# Substitutions in a minibinder designed against a bacterial DUF2848 protein

The target was a bacterial protein of the DUF2848 family, and the sequence used may represent a single domain of it. Its binding site spanned strands, loops and short stretches of helix, mixing hydrophobic side chains with polar and charged ones.

Target sequence: MKELRLKLLKDDVLTPLEFTVRRMVNAGYVGRDRKAVEAHIEELRREGVPPPPFVPILFPVLSNNITADHDIEVIGGKSSGEAEFVLLLDRGRIFVAVGSDHTDREIERHSIVHSKQICGNVLSTTVWDYEDLKPHWDELLLQSWVKPKGSDEEVLYQNAPLATIISAEEIREMVMSKMVDGETDGLVIFSGTVPVLTGEVIYGRYFRSELVDLRLNRKLKCGYNVVELDYLKDLEKIFE

Starting binder sequence: MTVEEIRARLRQLGEENDMGREDYLELMDQAREVLKEAEEQSDPYKVMYEIANTYTEVQARQEAEAAQ

Predicted structure:
């Protein structure tokens, strides 16, 4: 169980929000265009990632993985971020953050559910109230940048309106229908991601995601360094 | 107004160093009205995606030019 110290931005006022994370769920393959989802599954299959048994799919995630830290530790050089919106549910309220489902792309080729457990689930510390976003939800822009290894230059990596993902309410209802006890208080849902602009995954040393509300002229930001653990000799022999 | 005309308008404003979020919002509102009236079988989410990418492209160019 993890305690998050967040800030709710509502009506131009920041107020403290303490949130107890009780359970976490990642959603996957949540694109609204079914043909595009099937094409994405085929792309991943060619790269050795097994297709999911169901689309869209839900994974439980270890609650200790959630973090607002500016560094995450990773194993090896083949991991990457995924920009996502994040729903935090409590007592009928929906709070919205921006985040990243940092994923080990080597383990993903063998097990999607385990690849979600190895790296951090990172989120912004500022959140919005879903009710303020509902009228223009589809227009919100989900963006990300990556710094390639050996570079200080951020490359625009993802840029898509939330119209490309199933709605926040649809994701919430789908997850609620799958909860064995029907309880959603303290539930954190990572939404799934949007396509990359580069056409390929970039293994970076820094990842930043933003959720941009052009109507209300505000942004949520989530950024972190990717720290490869390299302090042991002969690591290549271990990664066999 | 077509999607390509909207994208061209955003780029034109960018060439004049005059593209902002209000221009994007106005043009996006117009795009949504055209899509509703046309009863198109096209993918309206793809249309919104293309317009959003054009906005971000133009914004980045304006910011880079201002930094020179």
């Amino acid at each position: 169980m993890k305690e998050l110290r967040l800030k709710l931005l509502k009506d131009d006022v920041l107020t403290p929000l303490e949130f107890t994370v009780r359970r976490m769920v990642n959603a996957g393959y949540v694109g609204r265009d079914r043909k595009a989802v099937e094409a994405h599954i085929e792309e991943l299959r060619r790269e050795g990632v097994p297709p999911p048994p169901f689309v869209p799919i839900l994974f439980p995630v270890l609650s200790n993985n959630i973090t607002a830290d500016h560094d995450i530790e990773v194993i090896g050089g083949k991991s990457s971020g995924e920009a996502e919106f994040v729903l935090l549910l409590d007592r009928g309220r929906i709070f919205v953050a921006v985040g990243s489902d940092h994923t080990d792309r080597e383990i993903e080729r063998h097990s999607i559910v385990h690849s979600k457990q190895i790296c951090g689930n990172v989120l912004s510390t500022t959140v919005w109230d879903y009710e303020d976003l509902k009228p223009h939800w589809d227009e919100l822009l989900l963006q990300s940048w990556v710094k390639p290894k050996g570079s200080d230059e951020e490359v625009l990596y993802q840029n898509a309106p939330l119209a490309t993902i199933i709605s926040a309410e649809e994701i919430r209802e789908m997850v609620m229908s799958k909860m064995v006890d029907g309880e959603t208080d303290g539930l954190v849902i990572f939404s799934g991601t949007v396509p990359v602009l580069t056409g390929e995954v970039i293994y970076g040393r820094y990842f930043r995601s933003e959720l941009v509300d052009l109507r209300l002229n505000r942004k949520l930001k989530c950024g972190y360094n990717v720290v490869e653990l390299d302090y042991l000799k002969d690591l290549e022999k271990i990664f066999e | 107004m077509t999607v390509e005309e909207i994208r061209a308008r955003l780029r034109q404003l960018g060439e004049e160093n005059d593209m902002g979020r209000e221009d994007y919002l106005e043009l996006m509102d117009q795009a949504r009205e055209v899509l509703k009236e046309a009863e198109e079988q096209s993918d309206p989410y793809k249309v919104m995606y293309e317009i959003a990418n054009t906005y971000t492209e133009v914004q980045a160019r304006q910011e880079a030019e201002a930094a020179q």

The binder was a helical protein of 68 residues that faced the target with its second and third helices. Each trial introduced substitutions into the running best, initially the starting design, and was compared against it. All structures and outcomes were computational predictions rather than laboratory measurements.

## 1. Arg21Tyr

The predicted effect of Arg21Tyr on affinity was detrimental. Arg21, in the binder's second helix, had formed a hydrogen bond to the backbone of target Leu214 and rested against Asn217. With tyrosine, the binder could not be placed reliably on the target. A bulky, less flexible ring may have been unable to reproduce arginine's contacts. The starting design was kept.

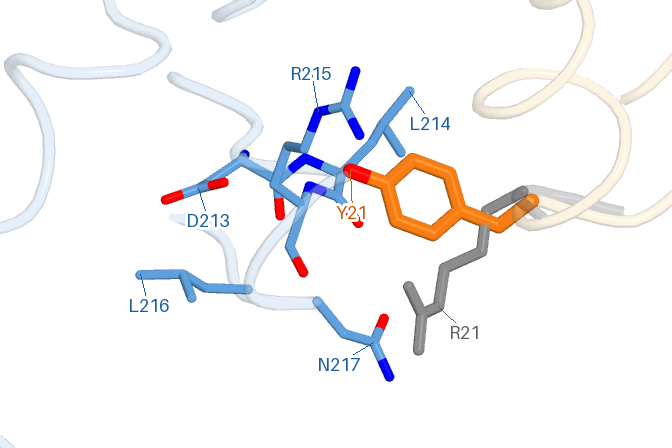
Arg21Tyr overlaid on the earlier pose near target Leu214, Arg215 and Asn217, with the old side chain gray, the new one orange and target residues blue. In every panel, a dashed line is a polar contact in that particular model; some don't hold up in repeat predictions, and the text doesn't count them.

## 2. Arg21Pro

Relative to the running best, Arg21Pro made the design a far better predicted binder. Proline gave up the hydrogen bond and the Asn217 contact, settling against target Leu214 instead. Binder Tyr24 and Leu25 gained packing against target Glu139, and Tyr24 also hydrogen-bonded to its backbone. Binder Arg32 no longer packed against Glu139 or lay near the similarly charged target Arg215, while binder Tyr45 lost contact with target Ala163. The compact proline ring may have let the second helix seat more favorably. Pro21 was carried forward.

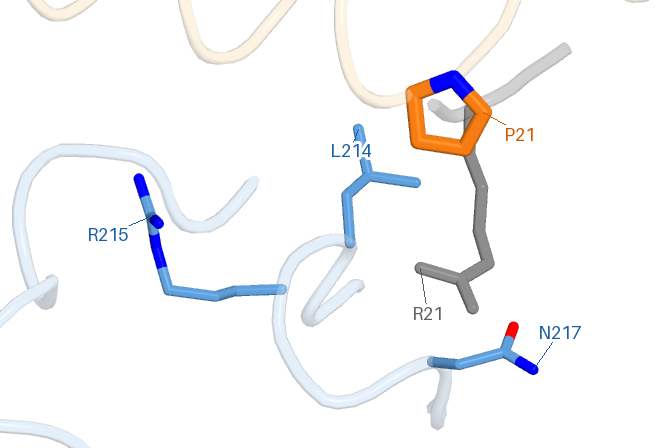
Arg21Pro beside target Leu214, Arg215 and Asn217.

## 3. Thr56Gln

Modeling suggested that, upon Thr56Gln, the binder lost affinity for the target. Thr56, in the third helix, had hydrogen-bonded to target Gln143 and Asn159 and also nestled against the latter. Glutamine kept the bond to Gln143 but exchanged the Asn159 contacts for packing on Leu156. The shorter threonine probably held its hydroxyl at a better distance to bridge the polar pair, and it was retained.

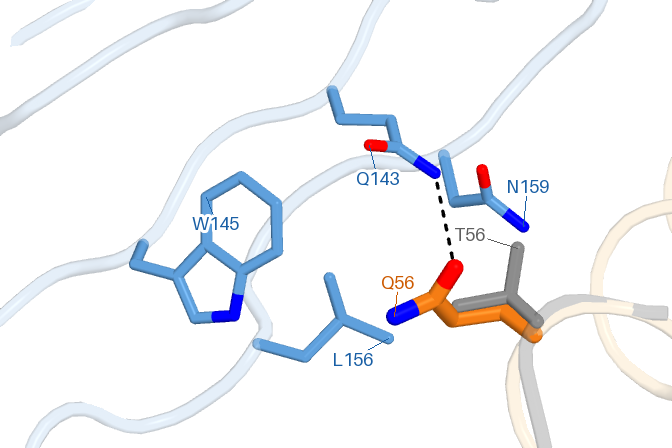
Thr56Gln among target Gln143, Trp145, Leu156 and Asn159.

## 4. Tyr24Leu and Ala52Gln

With Tyr24Leu and Ala52Gln, the binder's predicted grip was much looser than before. Tyr24 had lain against target Glu139 and Leu214 and bonded to the Glu139 backbone. Ala52, in the third helix, had touched target Pro161 and hydrogen-bonded to Asn159 through its own backbone. The variant yielded no dependable binding arrangement. Leucine lacks tyrosine's hydroxyl, and glutamine may have crowded a close approach, but their effects could not be separated. Neither was kept.

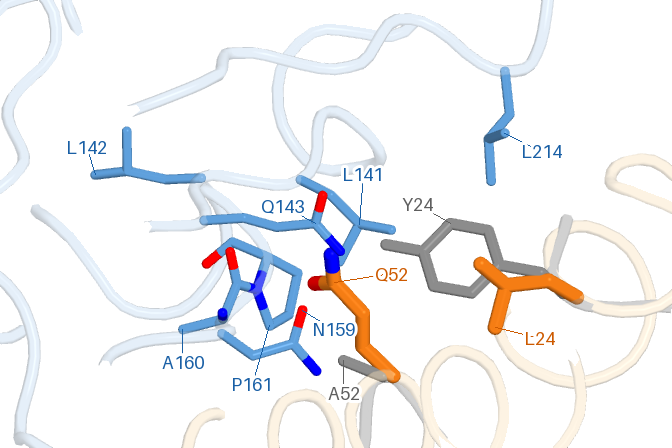
Tyr24Leu and Ala52Gln superimposed on the earlier pose near target Leu141, Asn159, Pro161 and Leu214.

## 5. Met48Gln

Swapping in Met48Gln left a much weaker binder, according to the prediction. Met48, in the third helix, had packed against target Ala163, and with glutamine the modeled complex became uncertain. The two side chains are similar in length, which pointed to polarity as the cause: an amide is costly to bury against a methyl group that offers no hydrogen-bonding partner. Methionine stayed.

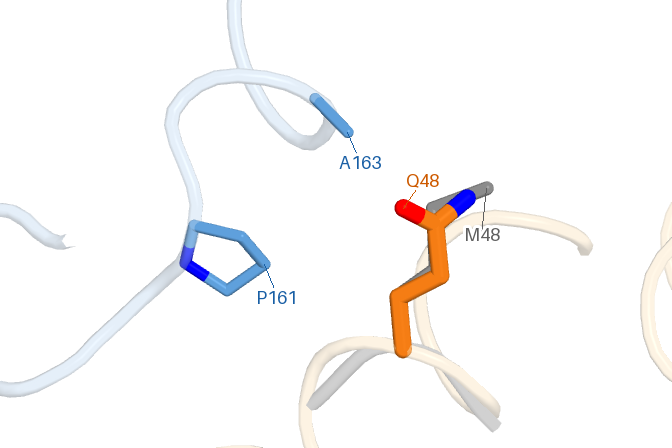
Met48Gln next to target Pro161 and Ala163.

## 6. Tyr24Trp

The computed effect of Tyr24Trp on affinity was strongly detrimental. Tyrosine's packing against target Glu139 and Leu214, and its bond to the Glu139 backbone, gave way to a complex with no well-defined geometry. Tryptophan is also aromatic, but it is broader and carries its hydrogen-bond donor in a different place. The site therefore seemed to need tyrosine's particular shape and hydroxyl, consistent with the earlier variant containing leucine. Tyr24 was retained.

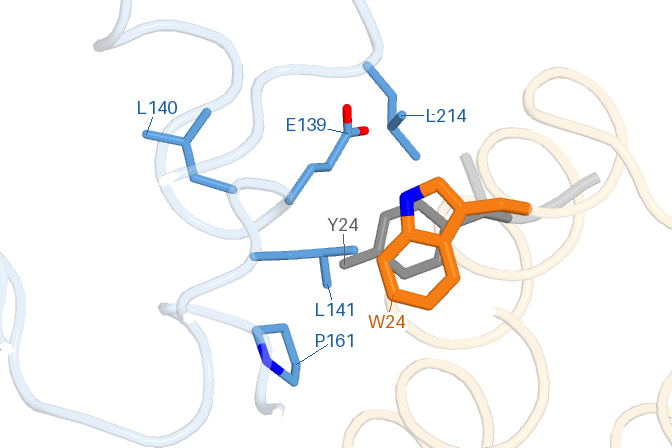
Tyr24Trp near target Glu139, Leu141, Pro161 and Leu214.

## 7. Asp29Arg

Compared with the running best, Asp29Arg gave a far better predicted binder. Asp29, in the second helix, had formed a salt bridge with target Arg215 in the starting design, but in the running best it only sat near the similarly charged Glu139. Arginine made no persistent contact with the target. The gain thus probably came from relieving repulsion, perhaps helped by longer-range attraction to the acidic surface. Arg29 was carried forward.

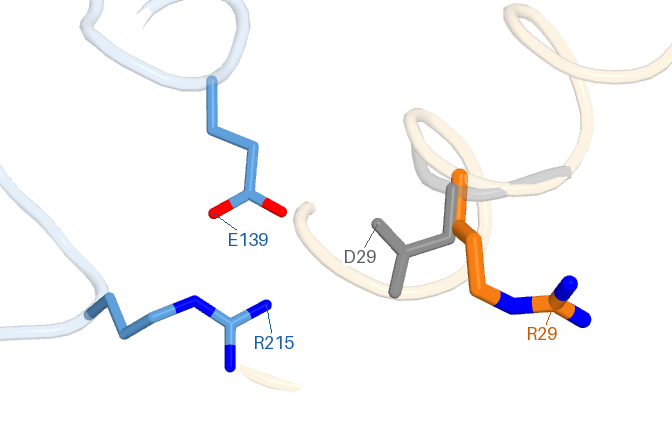
Asp29Arg with target Glu139 and Arg215.

## 8. Leu25Tyr and Tyr55Ile

Modeling indicated that, upon Leu25Tyr and Tyr55Ile, the binder roughly retained its affinity. In the second helix, Tyr25 preserved leucine's packing against target Glu139 and Arg215, extended it to Leu214, and hydrogen-bonded to the backbones of Leu214 and Arg215. In the third, Ile55 only grazed target Leu141 and Leu214, whereas tyrosine had rested on Leu214. Binder Tyr24 also reached target Leu141, binder Arg32 paired with Glu139, and binder Met48 met Thr164. Gains at position 25 may have offset losses at 55, although neither substitution was tested alone. The running best was unchanged.

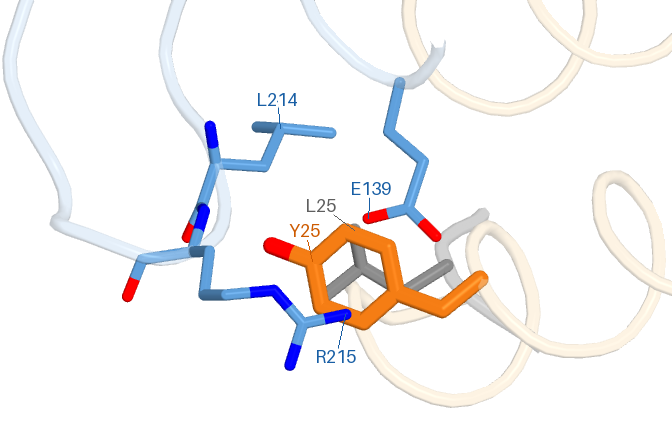
Leu25Tyr beside target Glu139, Leu214 and Arg215.

## 9. Tyr45Arg and Tyr55Met

The predicted grip of the Tyr45Arg and Tyr55Met variant was far looser than before. Tyr45, in the third helix, had lain against target Arg32 and Asp33 and bonded to the backbone of that arginine, while Tyr55 had contacted target Leu214. No credible bound arrangement emerged once both rings were replaced. A positive charge near the target's arginine could have been unfavorable, as could a flexible chain in place of a ring at position 55. The loss could not be assigned to either, and both were discarded.

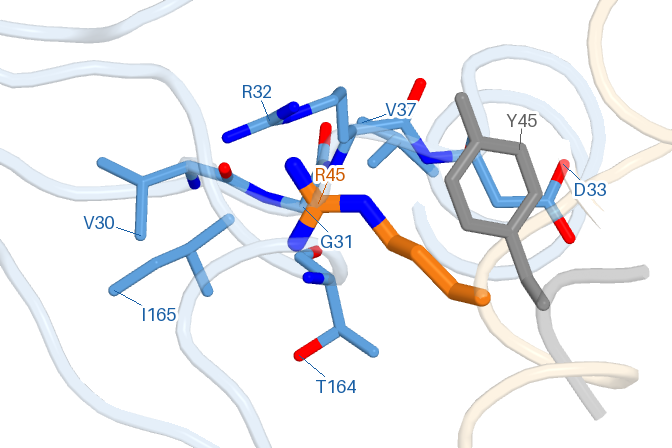
Tyr45Arg overlaid on the earlier pose near target Gly31, Arg32, Asp33 and Thr164.

## 10. Pro21Leu

Introducing Pro21Leu produced a much weaker binder in the model. Proline had packed against target Leu214, but the leucine variant had no reliably predicted position on the target. Hydrophobicity alone was evidently insufficient. Since arginine and tyrosine had also fared worse than proline, its small size or its constraint on the backbone probably mattered. Pro21 remained.

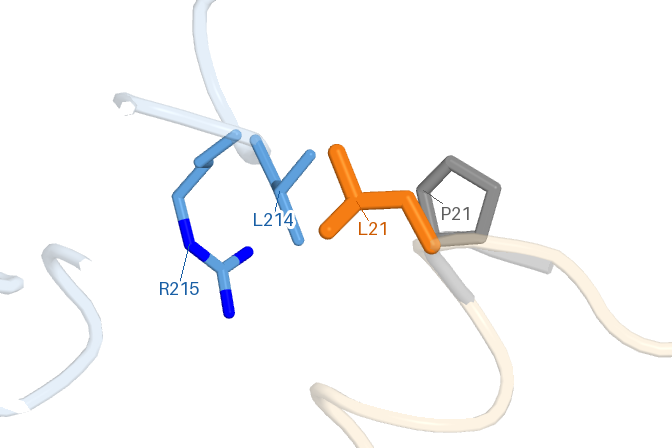
Pro21Leu superimposed on the earlier pose near target Leu214 and Arg215.

## 11. Pro44Val and Tyr55Phe

The expected effect of Pro44Val and Tyr55Phe on affinity was beneficial. Position 44, in the third helix, made no lasting target contact as either proline or valine. Phe55 maintained the contact with target Leu214 and added Leu141, while binder Ala52 gained packing against target Asn159. A ring without a hydroxyl plausibly suited the leucine patch, but valine could have contributed indirectly through the helix, so neither could be credited alone. Both were carried forward.

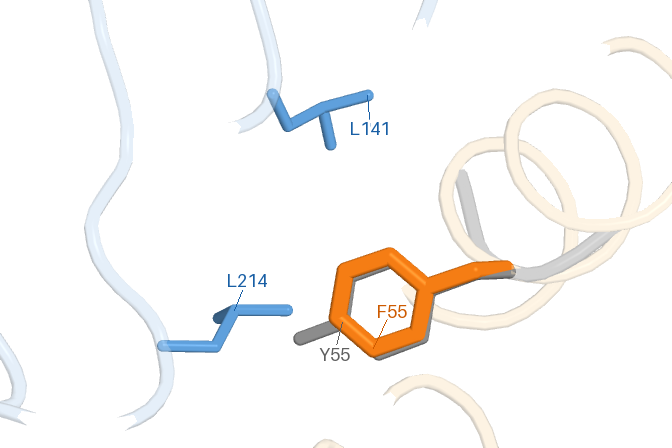
Tyr55Phe with target Leu141 and Leu214.

## 12. Arg32Glu

Relative to the running best, Arg32Glu gave an approximately equivalent predicted binder. The binder's Arg32, in the second helix, had packed against target Asp138 and formed a salt bridge with it. Glutamate kept the packing but placed like charges together. The contacts did not explain why this was tolerated, though exposure to solvent can weaken such charge effects. Arginine was kept.

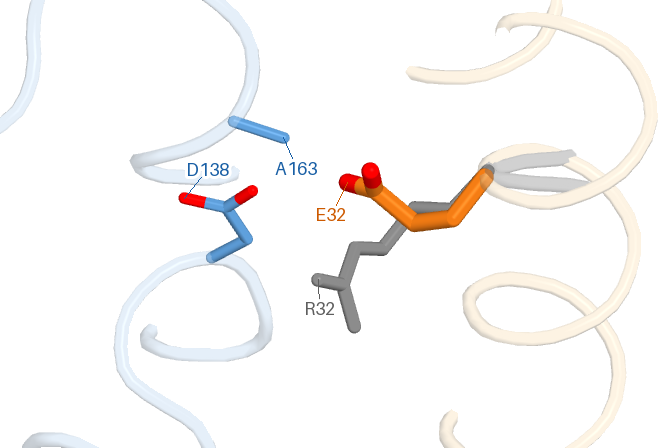
Binder substitution Arg32Glu near target Asp138 and Ala163.

## 13. Asn53Tyr

Modeling suggested that Asn53Tyr left affinity essentially unchanged. Asn53, in the third helix, had hydrogen-bonded to target Asn159, whereas tyrosine lay against Leu197 instead. A polar interaction appeared to have been traded for a hydrophobic one of similar value. The substitution was not adopted.

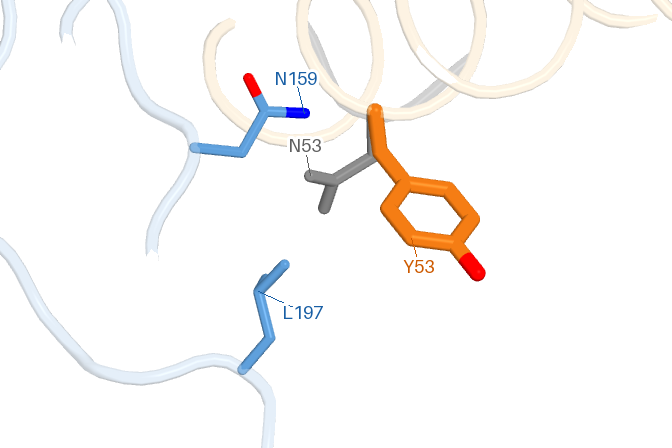
Asn53Tyr with target Asn159 and Leu197.

## 14. Ala52Ser

The Ala52Ser variant's computed grip was about as tight as before. Serine preserved the hydrogen bond from the binder's backbone to target Asn159 and added a bond to that residue's backbone, but lost alanine's packing against Asn159 and Pro161. These changes may have balanced, with either small side chain allowing the helix to approach closely. Ala52 stayed in place.

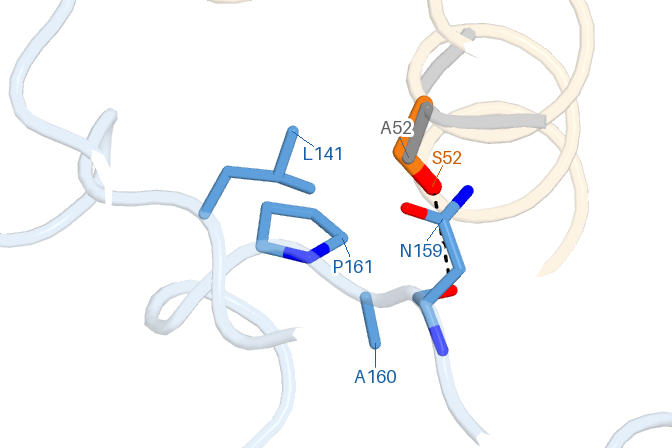
Ala52Ser among target Leu141, Asn159, Ala160 and Pro161.

## 15. Ser42Asn

With Ser42Asn swapped in, the design was predicted to bind much like the running best. Ser42, at the start of the third helix, had hydrogen-bonded to target Asp33, while asparagine simply leaned against it. That bond, near the edge of the interface, apparently contributed little or was readily replaced. Serine was retained.

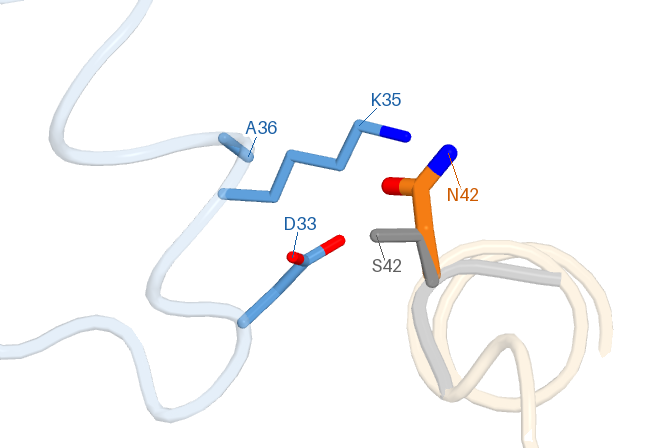
Ser42Asn beside target Asp33, Lys35 and Ala36.

## The best design and what the predictions favored

The best design came from trial 11 and carried Arg21Pro, Asp29Arg, Pro44Val and Tyr55Phe. It was predicted to bind far better than the starting design, and its interface was modeled with confidence.

Final binder sequence: MTVEEIRARLRQLGEENDMGPEDYLELMRQAREVLKEAEEQSDVYKVMYEIANTFTEVQARQEAEAAQ

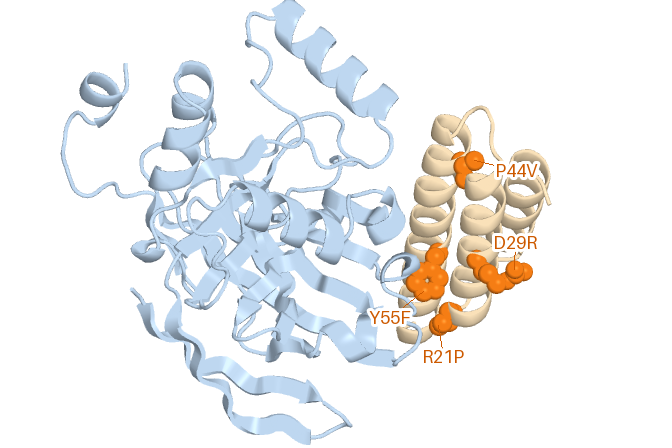
The whole final complex, with the target pale blue, the binder pale orange and side chains that differ from the start as orange spheres.

The predictions favored a binder that covered the target's Leu141 and Leu214 with closely fitting side chains: proline at position 21, tyrosine at 24, where it also bonded to the Glu139 backbone, and phenylalanine at 55, the last supported only alongside Val44. Along the third helix, they favored nonpolar Met48 against target Ala163, a small residue at 52 beside Pro161, and short, polar Thr56 bridging Gln143 and Asn159. Binder Tyr45 also appeared worth preserving, although it was never changed alone.

Near target Glu139, arginine was strongly preferred to aspartate at binder position 29, even without a steady contact. Binder positions 32, 42 and 53 tolerated the alternatives tried. The choices to avoid, as modeled, were larger side chains at 21, tryptophan at 24, a negative charge at 29, a polar amide at 48 and the longer glutamine at 56.